Client: What is the target, and where is the site?

Consultant: It is the RteC protein from Planctomycetota, possibly just one domain of it. The site spans several helices, a short connecting loop and the C-terminal tail. Everything I describe, structures and outcomes alike, is computed and has not been tested experimentally.

Client: The target sequence is: MTEKIHPIVELLQQDQRFHIEAYQFVREALSYAQEILKMPTAGEEGEHHLTGQQLCEAIRQYCVEQYGFMAKTVLNSWGVHSTSDFGEIVYNLIRIKHMKKSDSDRREDFNDVYDFAGAFEPIFELAGKDED

My starting nanobody, numbered sequentially along the chain, is: QVQLQESGGGLVQAGGSLRLSCVASGRTLGLYPRVWFRQAPGKERKFVAAIARRITLYAESVKGRFTISRDNAKNTVHLQMNSLKPEDTAVYYCHSYSAVRQKHYWGKGTQVTVSS

That is our first reference, the design to beat. In round one, changing binder proline 33 to glutamate in CDR1 and leucine 57 to lysine in CDR2 would impair recognition. True?

Consultant: True, predicted recognition is impaired. Neither design is placed reliably on the target, so contacts cannot explain it, and neither substitution can be singled out.

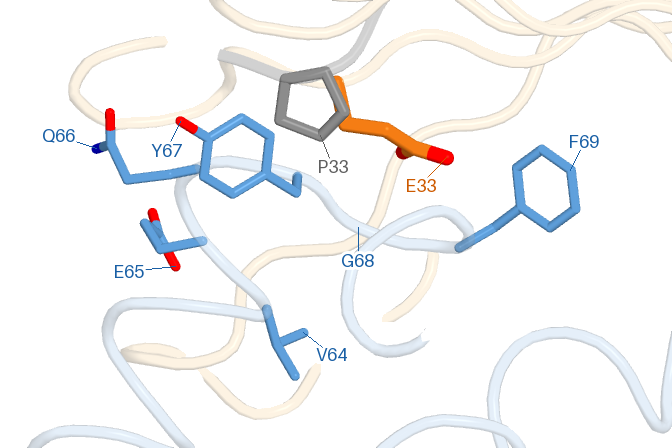
Proline 33 to glutamate near target Val64 to Phe69, with the old side chain gray, the new one orange and target residues blue. Each close-up shows one of several predicted models, with close polar atoms joined by dashes; the description keeps to bonds found in a majority of the models.

Client: With glycine 30 to isoleucine in CDR1 and valine 100 to leucine in CDR3, does the binder hold more tightly?

Consultant: Yes, far more tightly in the prediction, and a definite pose emerges. Leu100 rests against target Ile36 and hydrogen-bonds through its backbone to target Glu65, which Ile30 only grazes. The hydrophobic pairing may help, but the substitutions share the credit. Both enter the reference.

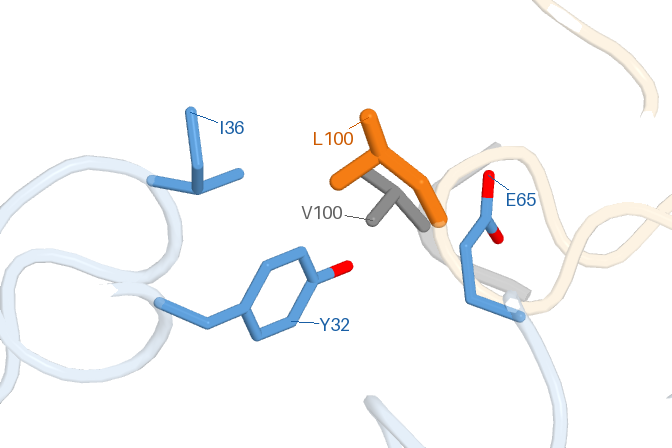
Valine 100 to leucine, with target Tyr32, Ile36 and Glu65.

Client: Should I expect alanine 99 to asparagine, in CDR3, to boost binding?

Consultant: No, expect little change. Asn99 keeps alanine's contact with target Val64 and backbone bond to Glu65, but loses its packing against Gln61 and Glu65, while binder Tyr97 leaves target Ile123. A backbone bond needs no particular side chain, which may explain the tolerance. Alanine stays.

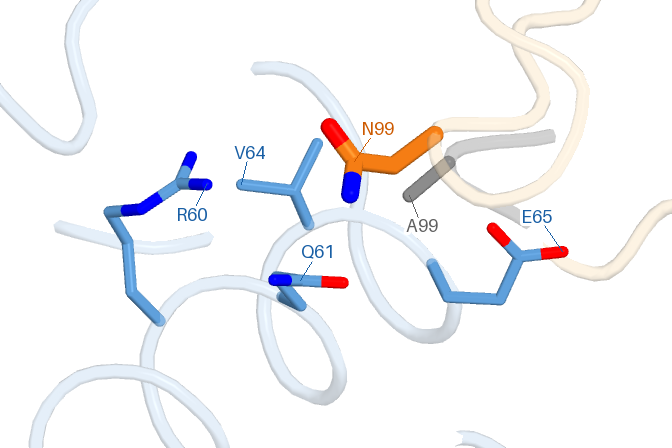
Alanine 99 to asparagine, with target Gln61, Val64 and Glu65.

Client: Is binding gained or reduced with arginine 53 to isoleucine, in CDR2?

Consultant: Sharply reduced, by prediction, with no dependable pose. Arg53 forms a salt bridge with target Glu28, and both hydrogen-bonds to and lies against Gln66 and Tyr67. Isoleucine lacks the charge, donors and reach this seems to require.

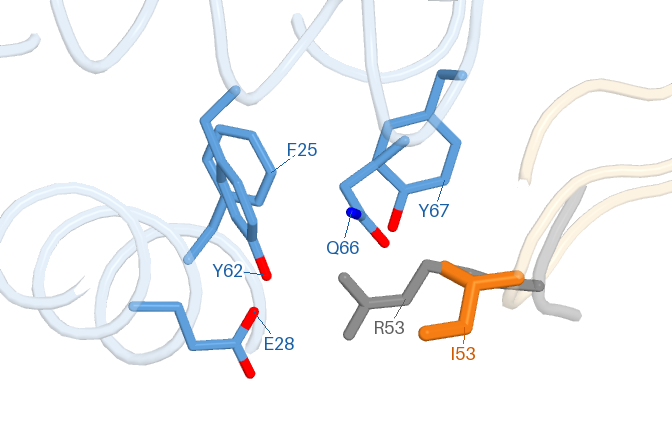
Arginine 53 to isoleucine, with target Glu28, Gln66 and Tyr67.

Client: Suppose I change leucine 57 to methionine. What happens to binding?

Consultant: Predicted binding increases. Met57 retains leucine's contacts with target Phe69 and Met70 and adds Thr73. Its longer, flexible chain probably fits this nonpolar patch better. It joins the reference.

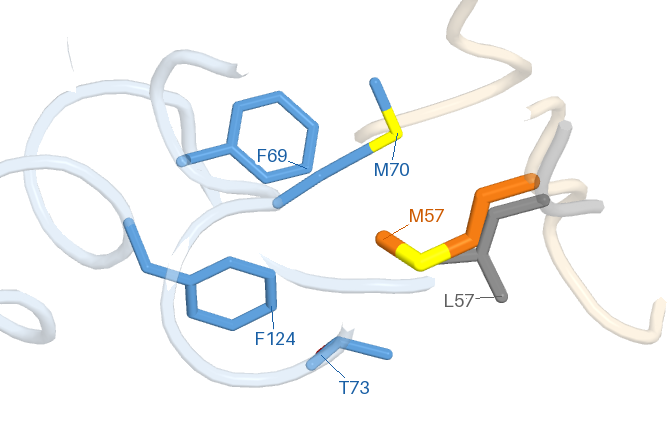
Leucine 57 to methionine, with target Phe69, Met70 and Thr73.

Client: Alanine 52 to isoleucine, in CDR2, would impair recognition. True?

Consultant: True, and severely: the modelled pose becomes uncertain. Ala52 sits against target Tyr67, where a bulky, branched side chain probably has no room.

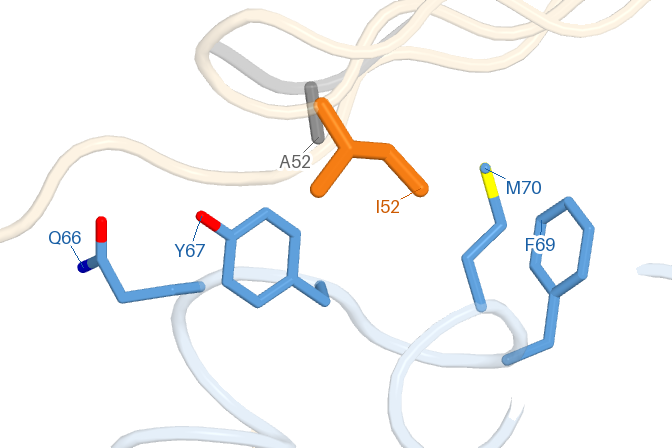
Alanine 52 to isoleucine, with target Gln66, Tyr67 and Met70.

Client: Does the variant with serine 98 to arginine, in CDR3, bind more tightly than the reference?

Consultant: No, predicted binding is much weaker. Serine's hydrogen bond to target Glu65 becomes a salt bridge, but binder Tyr32 moves from target Gln66 to Glu65, binder Pro33 loses target Gly68, and binder Tyr97 loses target Val64. Accommodating arginine apparently costs more than the charge pair returns.

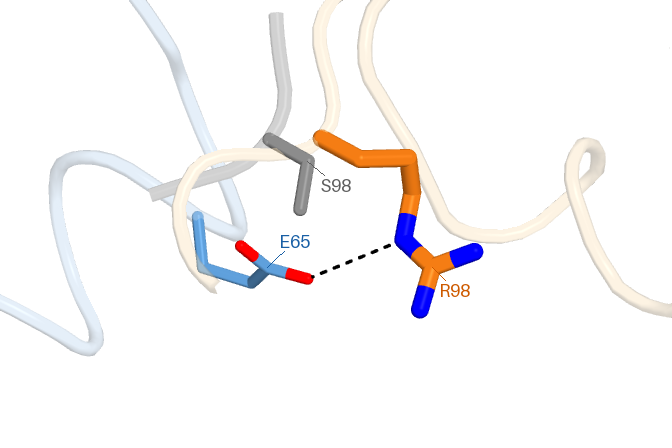
Serine 98 to arginine, with target Glu65.

Client: Should I expect a boost from tyrosine 97 to lysine, in CDR3?

Consultant: No, expect a steep decline and no settled pose. Tyr97 covers target Val64 and Ile123, hydrophobic residues that likely suit a broad ring better than a thin, charged chain.

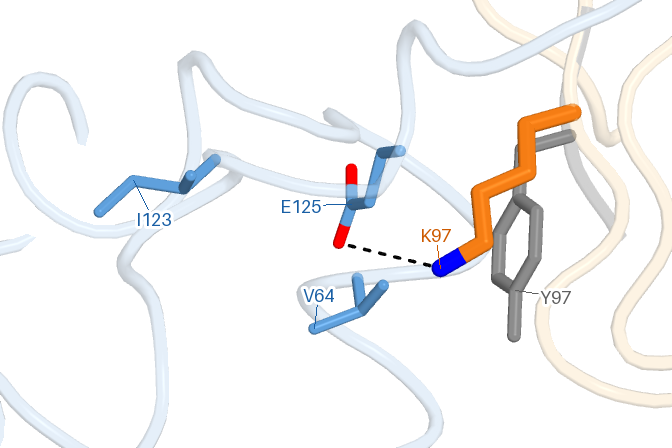
Tyrosine 97 to lysine, with target Val64 and Ile123.

Client: Is binding gained or reduced with isoleucine 30 to phenylalanine plus leucine 100 to isoleucine?

Consultant: Reduced, in the prediction. Position 30 still only brushes target Glu65. Ile100 keeps the backbone bond but leans on Glu65 instead of target Ile36. That lost hydrophobic contact is a plausible cause, though the pairing leaves it unproven.

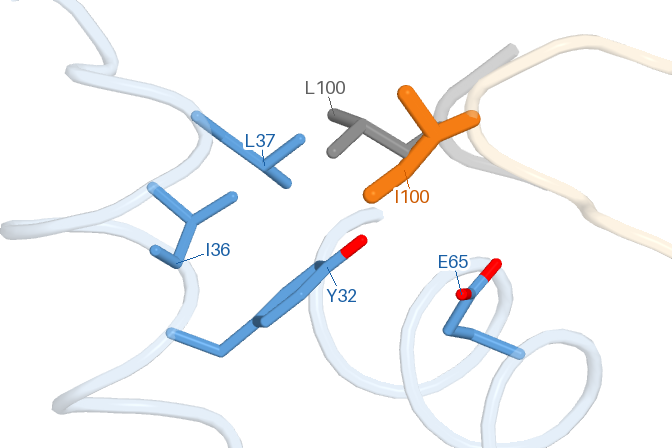
Leucine 100 to isoleucine, with target Ile36 and Glu65.

Client: What happens if I change valine 35 to proline, in CDR1?

Consultant: Predicted binding falls greatly, and the placement becomes unreliable. Val35 touches target Phe69. Proline lacks a backbone hydrogen-bond donor and may distort the strand there.

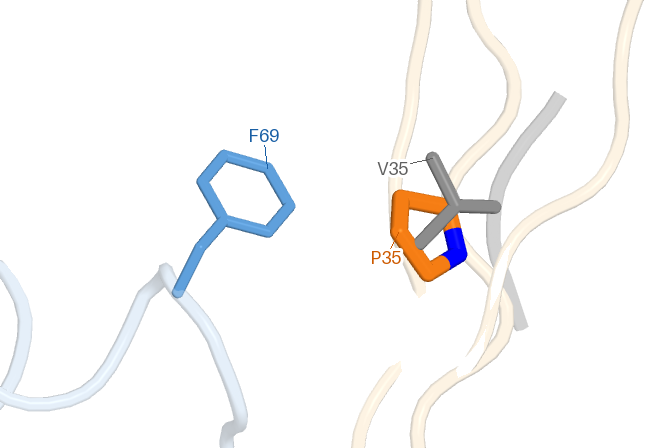
Valine 35 to proline, with target Phe69.

Client: Proline 33 to glutamate, alone this round, would impair recognition. True?

Consultant: Not true; predicted recognition improves, and Glu33 enters the reference. Like proline, it lies against target Tyr67 and Gly68, forming no salt bridge. Elsewhere, binder Tyr32 gains target Glu65, binder Phe37 replaces Val35 against target Phe69, and binder Arg45 bonds to the backbone of target Ala127. A freer backbone may let the binder settle. Round one's decline could therefore reflect Lys57, although the background differs too.

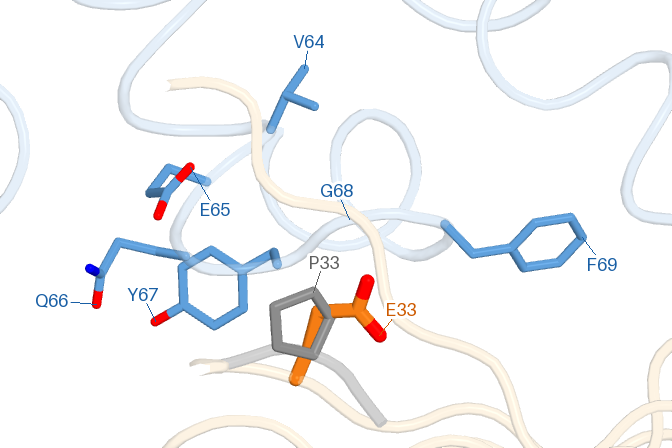
Proline 33 to glutamate, with target Tyr67, Gly68 and Phe69.

Client: Does isoleucine 55 to arginine, in CDR2, give tighter binding than the reference?

Consultant: No, it is predicted to be weaker. Ile55 nestles against target Tyr67 and Val74. Arginine keeps Val74, trades Tyr67 for Met70, and adds a salt bridge to Glu21 and a hydrogen bond to Ser77. However, binder Phe37 loses target Ala127 and Gly128, and binder Arg38 loses its salt bridge to target Glu131. The local gains seem to loosen the hold on the tail.

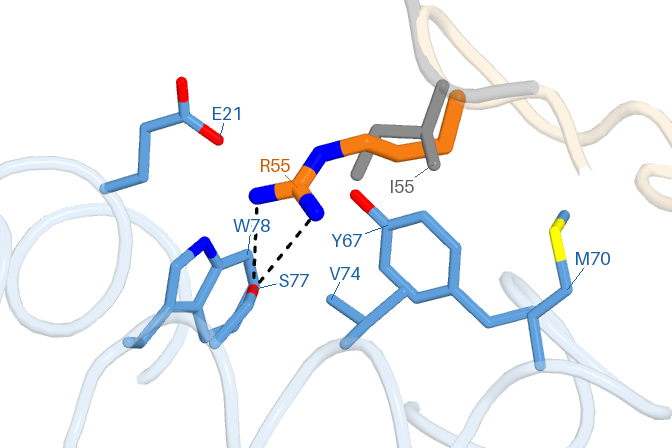
Isoleucine 55 to arginine, with target Glu21, Tyr67, Val74 and Ser77.

Client: Should I expect a boost from alanine 50 to proline with arginine 54 to lysine, both in CDR2?

Consultant: No, expect a large decline. Pro50 still meets target Met70, but Lys54 fails to sustain arginine's salt bridge to target Glu21. Binder Phe37 also loses target Phe69, Ala127 and Gly128. Backbone strain, lysine's shorter reach or both could be responsible.

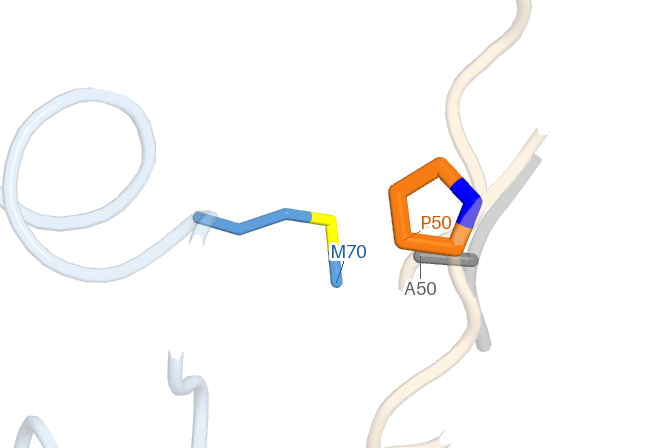
Alanine 50 to proline, with target Met70.

Client: Is binding gained or reduced with leucine 100 to proline?

Consultant: Greatly reduced, by prediction, leaving no clear pose. Leu100 supplies the contact with target Ile36 and a backbone bond to Glu65. Proline's ring cannot donate such a bond and may bend the loop away.

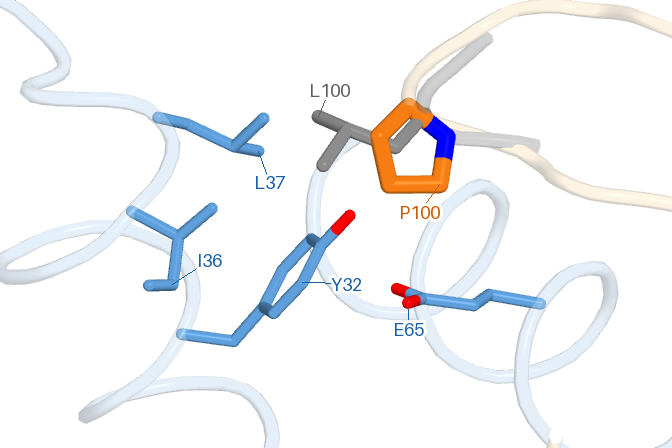
Leucine 100 to proline, with target Ile36 and Glu65.

Client: Say I change alanine 50 to aspartate. What happens?

Consultant: Predicted binding decreases sharply, and the binder shifts. Position 50 leaves target Met70 to touch Phe69 and bond to its backbone. Binder Arg53 picks up target Glu65, but binder Tyr32, Glu33 and Phe37 lose target Gln66, Tyr67 and Gly128, respectively. This nonpolar spot probably accommodates a charge poorly.

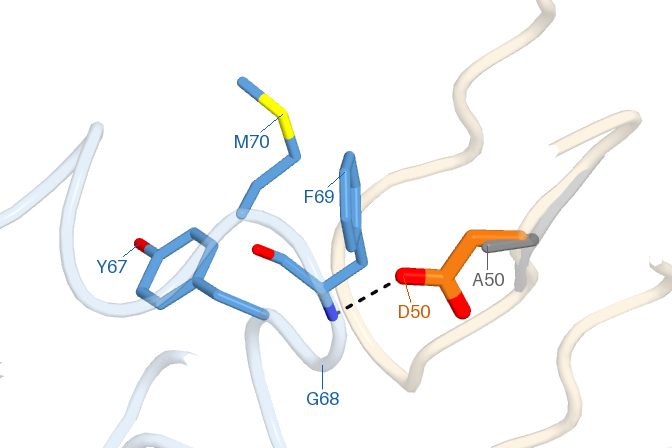
Alanine 50 to aspartate, with target Phe69 and Met70 and the old binder laid onto the new pose.

Client: Tyrosine 97 to valine would impair recognition. True?

Consultant: True, predicted recognition suffers. Tyr97 now spans target Val64, Ile123 and Phe124, whereas valine reaches only Phe124. The pose moves: binder Ala99 gains target Gln61, but binder Phe37 and Arg38 lose contacts with the tail. Together with the lysine result, this suggests that size and hydrophobicity both matter.

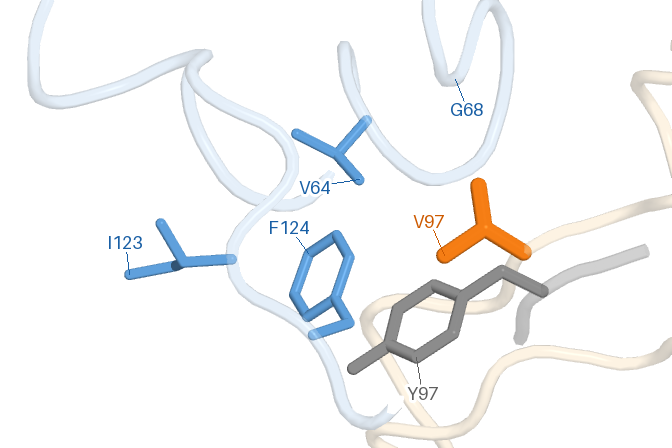
Tyrosine 97 to valine, with target Val64, Ile123 and Phe124.

Client: Does arginine 53 to lysine with serine 98 to asparagine bind more tightly than the reference?

Consultant: No, predicted binding is far weaker, without a credible pose. Ser98 only skims target Glu65 by now, while Arg53 engages target Glu28, Gln66 and Tyr67. Lysine may be unable to reproduce that network, but Asn98 could also crowd its neighbors.

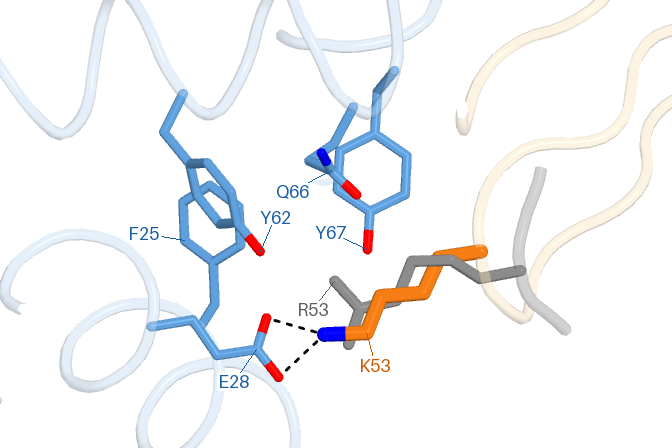
Arginine 53 to lysine, with target Glu28, Gln66 and Tyr67.

Client: Which design comes out best overall?

Consultant: The round eleven design, carrying Ile30, Glu33, Met57 and Leu100. It is predicted to bind far better than the start, with moderate confidence in its interface. Its sequence is: QVQLQESGGGLVQAGGSLRLSCVASGRTLILYERVWFRQAPGKERKFVAAIARRITMYAESVKGRFTISRDNAKNTVHLQMNSLKPEDTAVYYCHSYSALRQKHYWGKGTQVTVSS

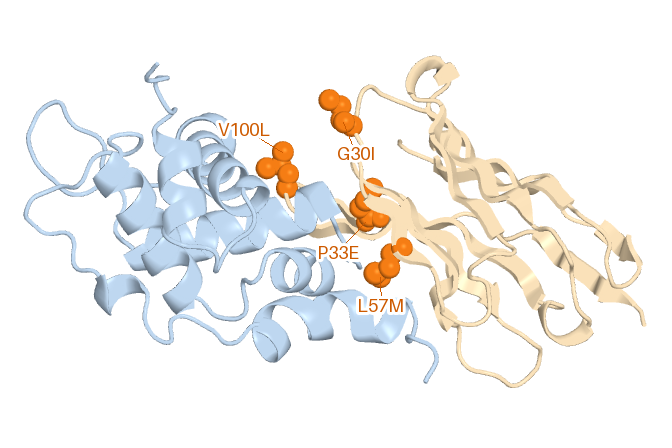
The final complex, with the target pale blue, the binder pale orange and side chains differing from the start as orange spheres.

Client: So what does this target want from a binder?

Consultant: The predictions favor hydrophobic coverage around the target's Val64 to Met70 stretch, flanked by charge pairs. In CDR2, that means Arg53 facing target Glu28, probably Arg54 facing Glu21, small alanines at 50 and 52, and nonpolar Ile55 and Met57 over target Tyr67, Phe69 and Met70.

In CDR3, they favor a broad ring at 97 across target Val64, Ile123 and Phe124, serine at 98, and probably leucine at 100 against target Ile36, with the binder's backbone at 99 and 100 bonding to Glu65. In CDR1, glutamate is preferred to proline at 33. Framework Phe37, Arg38 and Arg45 hold the target's tail, and several weaker variants loosen that grip.

They disfavor proline at 35 or 100, bulk at 52, charge at 50 or 97, and new salt bridges that come at the expense of existing packing.